# Reading the interface of a minibinder for a phosphatase

The target is a protein-tyrosine-phosphatase from Chlamydomonadales.

Target sequence: MTVQYLEPSQLAAALRHPKTRDRVVVVDVRDEDFIGGHVKGAVNSPSEFWGNEPHVDSLINEHIAGKAEMVVVHCMFSQQRGPRCAMALARRLEAMEQPLSPIPQVFVLRGGFTSFVRTYKHEDDLVEGFDSKYH

Starting binder and first baseline: NGEPLPLTLEQLEEIFNLIDELEKAKGKKEIVRIVEKILKVIEGAENPEKAFQIVMGFFREFAQHNGELAEIMHEAAEILKELFDAFRKRQ

Folding the sequences together gives this model.
Amino acid sequence: MTVQYLEPSQLAAALRHPKTRDRVVVVDVRDEDFIGGHVKGAVNSPSEFWGNEPHVDSLINEHIAGKAEMVVVHCMFSQQRGPRCAMALARRLEAMEQPLSPIPQVFVLRGGFTSFVRTYKHEDDLVEGFDSKYH
Amino acid sequence: NGEPLPLTLEQLEEIFNLIDELEKAKGKKEIVRIVEKILKVIEGAENPEKAFQIVMGFFREFAQHNGELAEIMHEAAEILKELFDAFRKRQ
Repeated sequence: MTVQYLEPSQLAAALRHPKTRDRVVVVDVRDEDFIGGHVKGAVNSPSEFWGNEPHVDSLINEHIAGKAEMVVVHCMFSQQRGPRCAMALARRLEAMEQPLSPIPQVFVLRGGFTSFVRTYKHEDDLVEGFDSKYH
Repeated sequence: NGEPLPLTLEQLEEIFNLIDELEKAKGKKEIVRIVEKILKVIEGAENPEKAFQIVMGFFREFAQHNGELAEIMHEAAEILKELFDAFRKRQ
């Protein structure tokens, strides 16, 4: 599979639409910079743990398998941590002896949380815990 | 549908492995050697210009997020830009 960019508006639409919102999993790979808000419902899985294949497998089994058609990975800016973790996830999904059915499409949120929150910071169905002090 | 990243999974893995080597680099000579390998991956991409921009983004975020390594990543980015500018002139 290829990793694709997803625009903030596309993620917002996917999270809001009745046919897609239960099939989208957001994985936020931020660490200490997670403070100040996050995409509502996001799984926080700090990127420092992604060098460990059992960690990625646990994330898949607990949050992705049997649920996700789209997995959206991001960090603050989606310039390094996000793309790296998305690459690792996509490679693991392809390498599994028991492939998921269906195999979810892996995305990187373009511009990361900083771009998403710029537009959606006051929309409580999309952003939880927004605090302008950290932005 | 989103826009695909301009590097294959194999190319991304090689780039990130080389960035990990940069974290341990000792001196400018070693940094240049590693950055030359990064350039080779970029040259092999379907769209080298887009690949270059993405990799420059990797260096910028890594430097911003890991202050201890910021100097190495800034130097690597400067070297990559110089080498890529030379590559552009050859095209």

All structures and effects on binding described here are computed predictions, not laboratory measurements.

## The binder's helices and N-terminal loop

Problem: What does F58K, in binder helix 3, do?

Solution: It is predicted to be strongly deleterious. F58 rests against target Q79, Q80 and P83, whereas the lysine variant cannot be placed reliably. A long, charged side chain may fit poorly here.

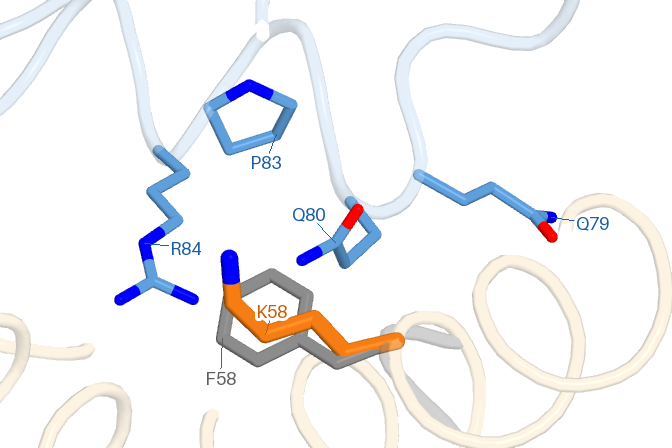
F58K overlaid on the baseline pose, with the old side chain gray, the new one orange and target Q79, Q80, P83 and R84 blue. Dashes in these pictures mark polar contacts in a single prediction; the description keeps to bonds found in a majority of the models.

Problem: How does L9S, in helix 1, fare?

Solution: The prediction is strongly deleterious. Leucine lies against target M87, A90 and R91, and no dependable pose emerges with serine, which is probably too small and polar to cover that patch.

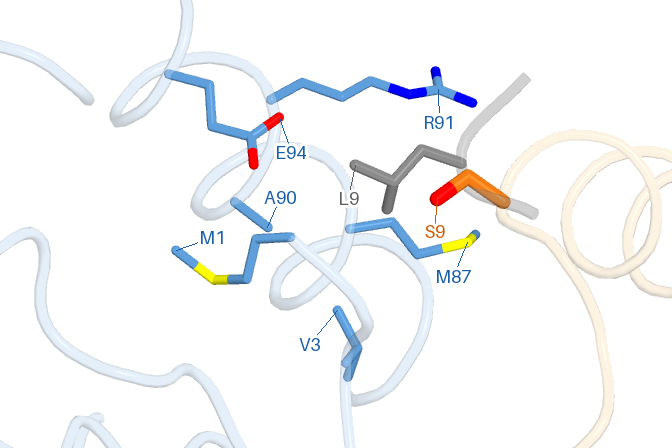
L9S beside target M87, A90 and R91.

Problem: What about L12K, one turn along?

Solution: This too is predicted to be highly deleterious. L12 touches target M87, while lysine leaves the binder's placement uncertain. Methionine's greasy side chain likely prefers an uncharged partner.

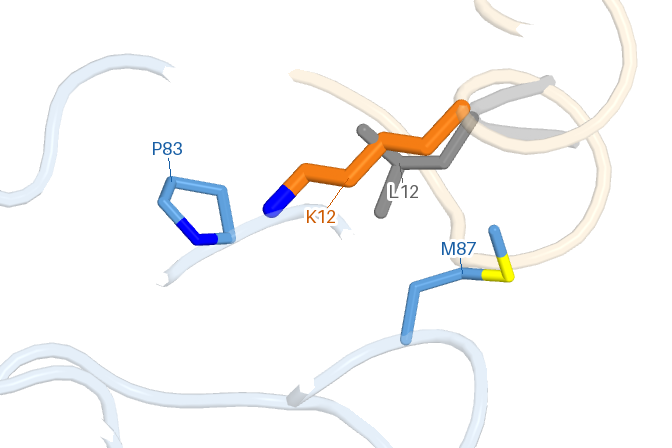
L12K on the baseline pose, with target P83 and M87.

Problem: What follows from N1E, at the binder's N-terminus?

Solution: A large deleterious effect is predicted. N1 only grazes target Q4 and Q10, yet the glutamate variant has no reliable pose. Such faint contacts do not explain the result.

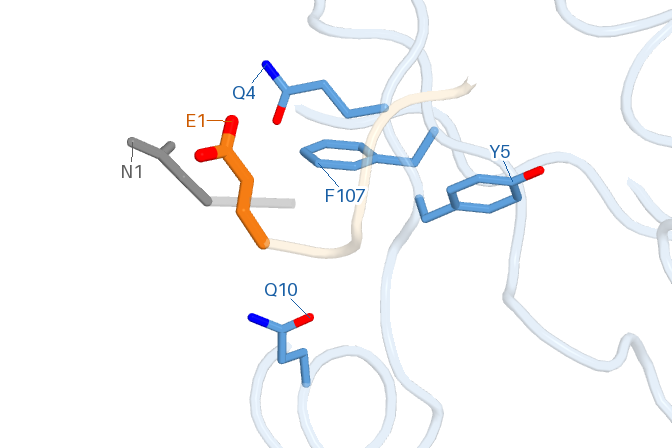
N1E on the baseline pose, near target Q4, Y5 and Q10.

## The face of helix 3

Problem: How does F58H compare with the baseline, still the starting design?

Solution: Histidine is predicted to be strongly deleterious. Phenylalanine's packing on target Q79, Q80 and P83 gives way to an uncertain placement, suggesting that a more polar ring is no substitute.

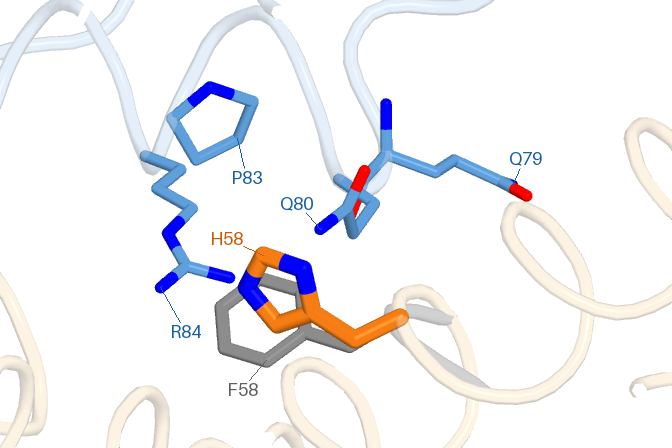
F58H on the baseline pose, with target Q79, Q80 and P83.

Problem: And F58A?

Solution: This mutation is predicted to be strongly beneficial, and the variant becomes the baseline. Alanine keeps only the contact with target Q80. Elsewhere, binder L5 gains target V108 and binder E61 gains target F77, while binder F16 loses target M87 and binder I54 loses target Y5. A small side chain may let the binder settle more comfortably.

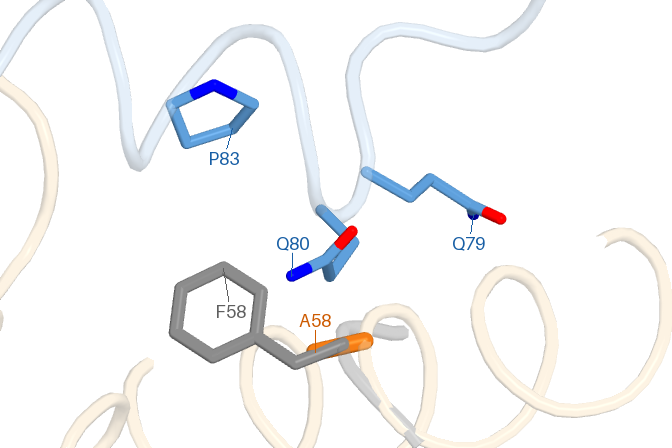
F58A beside target Q79, Q80 and P83.

Problem: What does A58L do to this new baseline?

Solution: It is predicted to be highly deleterious. Alanine sits against target Q80, but leucine yields no trustworthy pose. Since alanine also outranks phenylalanine, histidine and lysine, small size seems to matter most.

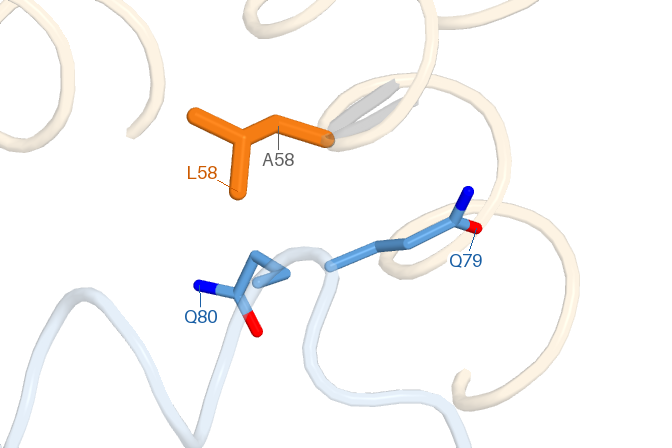
A58L on the baseline pose, with target Q79 and Q80.

Problem: How does H65K, farther along helix 3, fare?

Solution: The predicted effect is strongly deleterious. Histidine hydrogen-bonds to target D31 and R81. Lysine forms salt bridges with target D31 and E32 but brings its positive charge near R81. Binder L9 also loses target A90, and binder E13 loses target M87. New salt bridges need not mean a better interface.

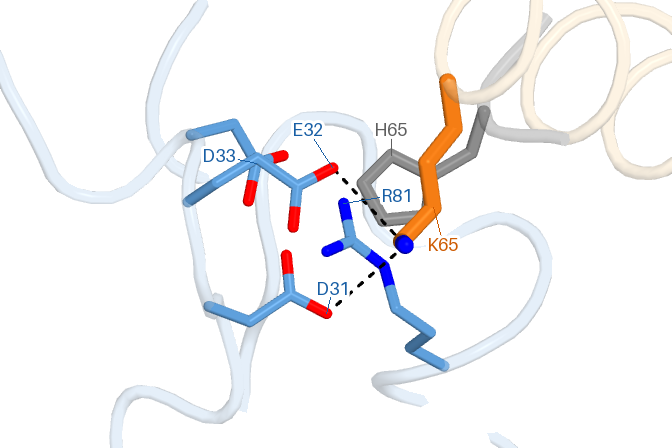
H65K among target D31, E32, D33 and R81.

## Helices 1 and 2

Problem: What happens with E13D, in helix 1?

Solution: Aspartate is predicted to be strongly deleterious. It retains glutamate's salt bridge to target R91 but not its packing against M87 and R91. Binder L9 also loses target A90 and R91, and binder A58 loses target Q80. The extra methylene of glutamate apparently matters.

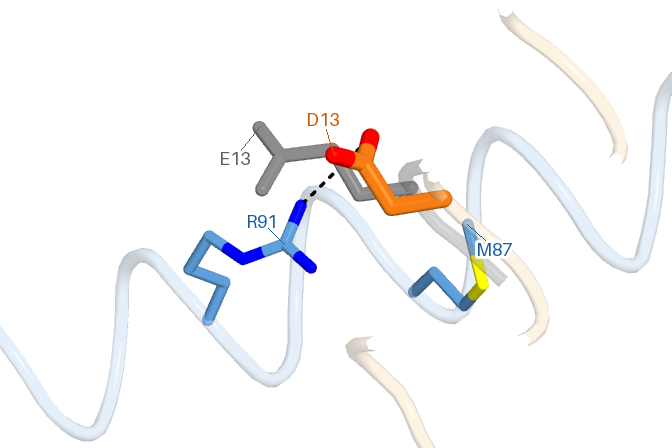
E13D beside target M87 and R91.

Problem: What about R33K, in binder helix 2?

Solution: It is predicted to be neutral and is not kept. Neither side chain makes lasting contact with the target, and the charge is unchanged.

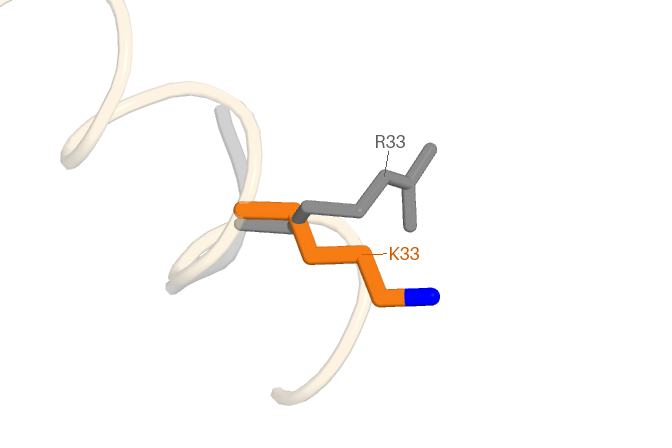
R33K, with no target residue near enough to draw.

Problem: How does F16L, in helix 1, compare?

Solution: The prediction is highly deleterious. The F16 ring spans target Q80, P83 and R84, whereas the leucine variant cannot be positioned with confidence. Hydrophobicity without a broad, flat ring may be insufficient.

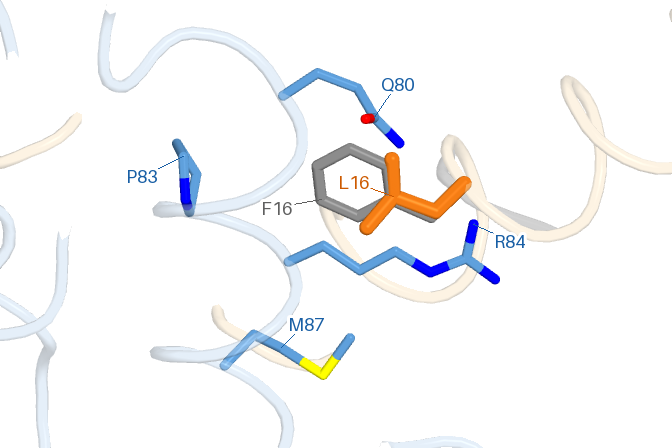
F16L on the baseline pose, with target Q80, P83 and R84.

## Along helix 3

Problem: What does G57A do?

Solution: The added methyl group is predicted to be strongly deleterious. Glycine just brushes target Q79, and alanine gives no dependable pose. Crowding is possible, but the contacts do not establish a cause.

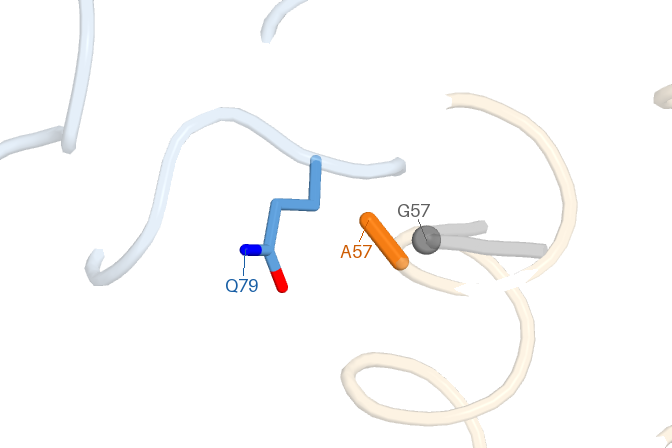
G57A beside target Q79.

Problem: What follows from F62I?

Solution: A beneficial effect is predicted, and the mutation joins the baseline. Both residues lean on target Q80, so the contacts leave the gain unexplained. The smaller isoleucine may simply fit more easily.

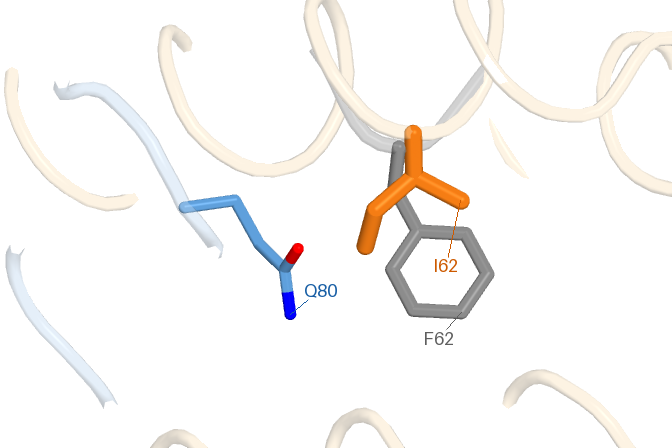
F62I beside target Q80.

Problem: How does I54F fare?

Solution: It is predicted to be beneficial and is carried forward. In the baseline, I54 only skims target Y5 and Q79, while phenylalanine reaches target P83. Aromatic rings often pack well on proline, which plausibly accounts for the gain.

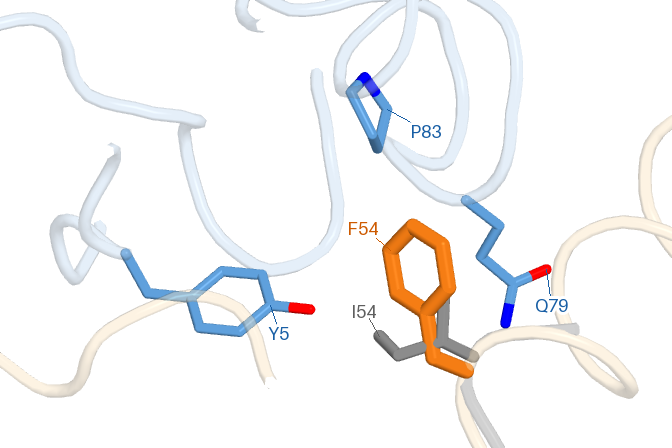
I54F among target Y5, Q79 and P83.

Problem: What about H65R?

Solution: Arginine is predicted to be neutral, so histidine stays. Hydrogen bonds to target D31 and R81 give way to salt bridges with target D31, E32 and D33, with like charge close to R81. Reaching more of this acidic patch than lysine does may offset the repulsion.

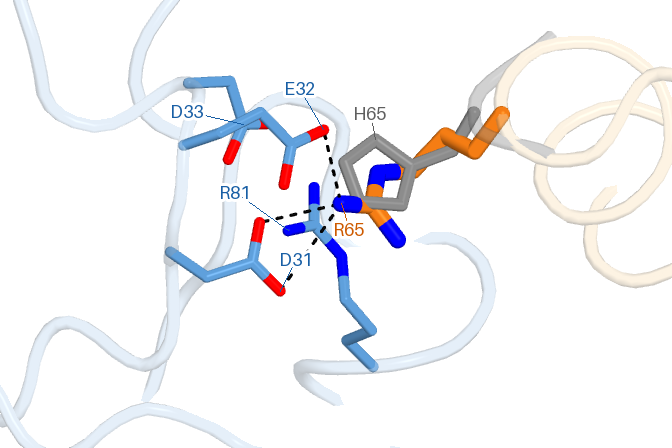
H65R among target D31, E32, D33 and R81.

## Helix 1 and the loop before it

Problem: What does F16A do?

Solution: It is predicted to be strongly deleterious. Alanine still touches target R84 but loses Q80 and P83. Together with F16L, this suggests that the site needs the ring's breadth.

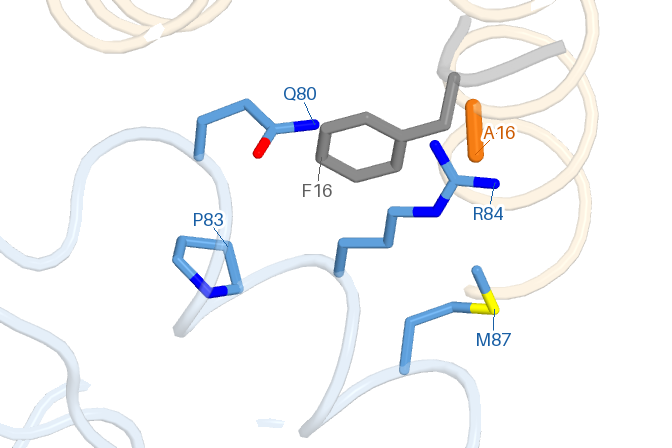
F16A beside target Q80, P83 and R84.

Problem: How does L5P, in the N-terminal loop, compare?

Solution: A large deleterious effect is predicted. L5 makes a backbone hydrogen bond with target V3 and nestles against V3, Q4, Y5 and V108. With proline the pose shifts, and the residue meets target Q79 instead. Binder G2 and E3 lose their backbone hydrogen bonds to target Q4 and Y5, while binder L9 gains contact with those residues and binder E23 pairs with target R84. Proline lacks an amide hydrogen and restricts the backbone, which probably disrupts the strand-like pairing.

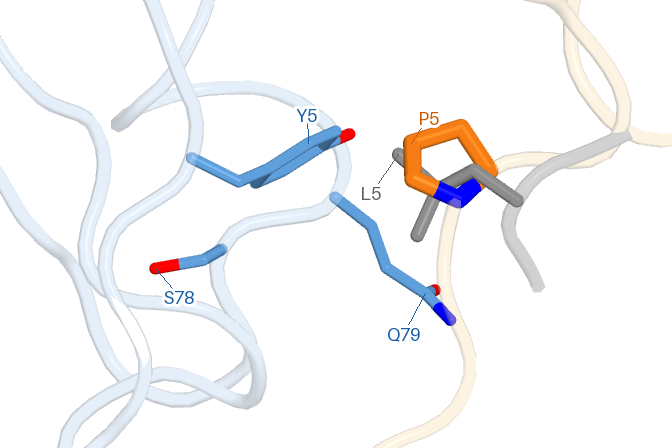
L5P with the baseline binder overlaid on the new pose, near target Y5, S78 and Q79.

Problem: What happens with E13Q?

Solution: The prediction is neutral, and glutamate stays. Glutamine gives up the salt bridge to target R91 but preserves the packing on M87 and R91. This is the reverse of E13D, implying that length matters more than charge here.

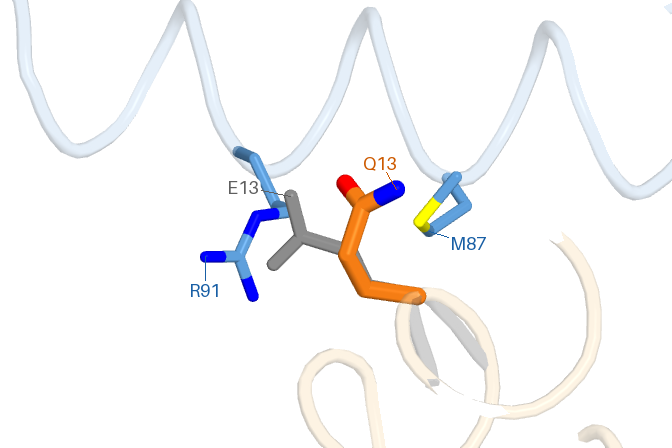
E13Q beside target M87 and R91.

## The whole interface

The best design carries I54F, F58A and F62I. Together they are predicted to be strongly beneficial relative to the start, and the interface is modelled with confidence.

Final sequence: NGEPLPLTLEQLEEIFNLIDELEKAKGKKEIVRIVEKILKVIEGAENPEKAFQFVMGAFREIAQHNGELAEIMHEAAEILKELFDAFRKRQ

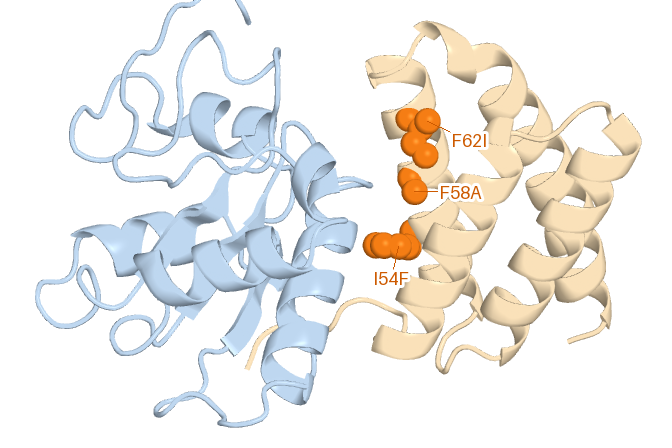
The final complex, with the target pale blue, the binder pale orange and the side chains from I54F, F58A and F62I as orange spheres.

The predictions favor a binder whose N-terminal loop pairs its backbone with target V3 to Y5, with L5 packing alongside. On helix 1, they favor hydrophobic L9 and L12 around target M87, an aromatic F16 across target Q80, P83 and R84, and a side chain at position 13 long enough to lie against target M87 and R91. Binder D20 and E61 form modelled salt bridges with target R84 and R81, respectively, though no variant tests them.

On helix 3, the preferred pattern is phenylalanine at 54 against target P83, glycine at 57, and alanine at 58 and isoleucine at 62 against target Q80. Histidine or arginine suits position 65, beside target D31. The predictions argue against proline at binder position 5, serine at 9, lysine at 12 or 65, shorter side chains at 13 or 16, bulk at 58 and, for unclear reasons, alanine at 57 or glutamate at 1.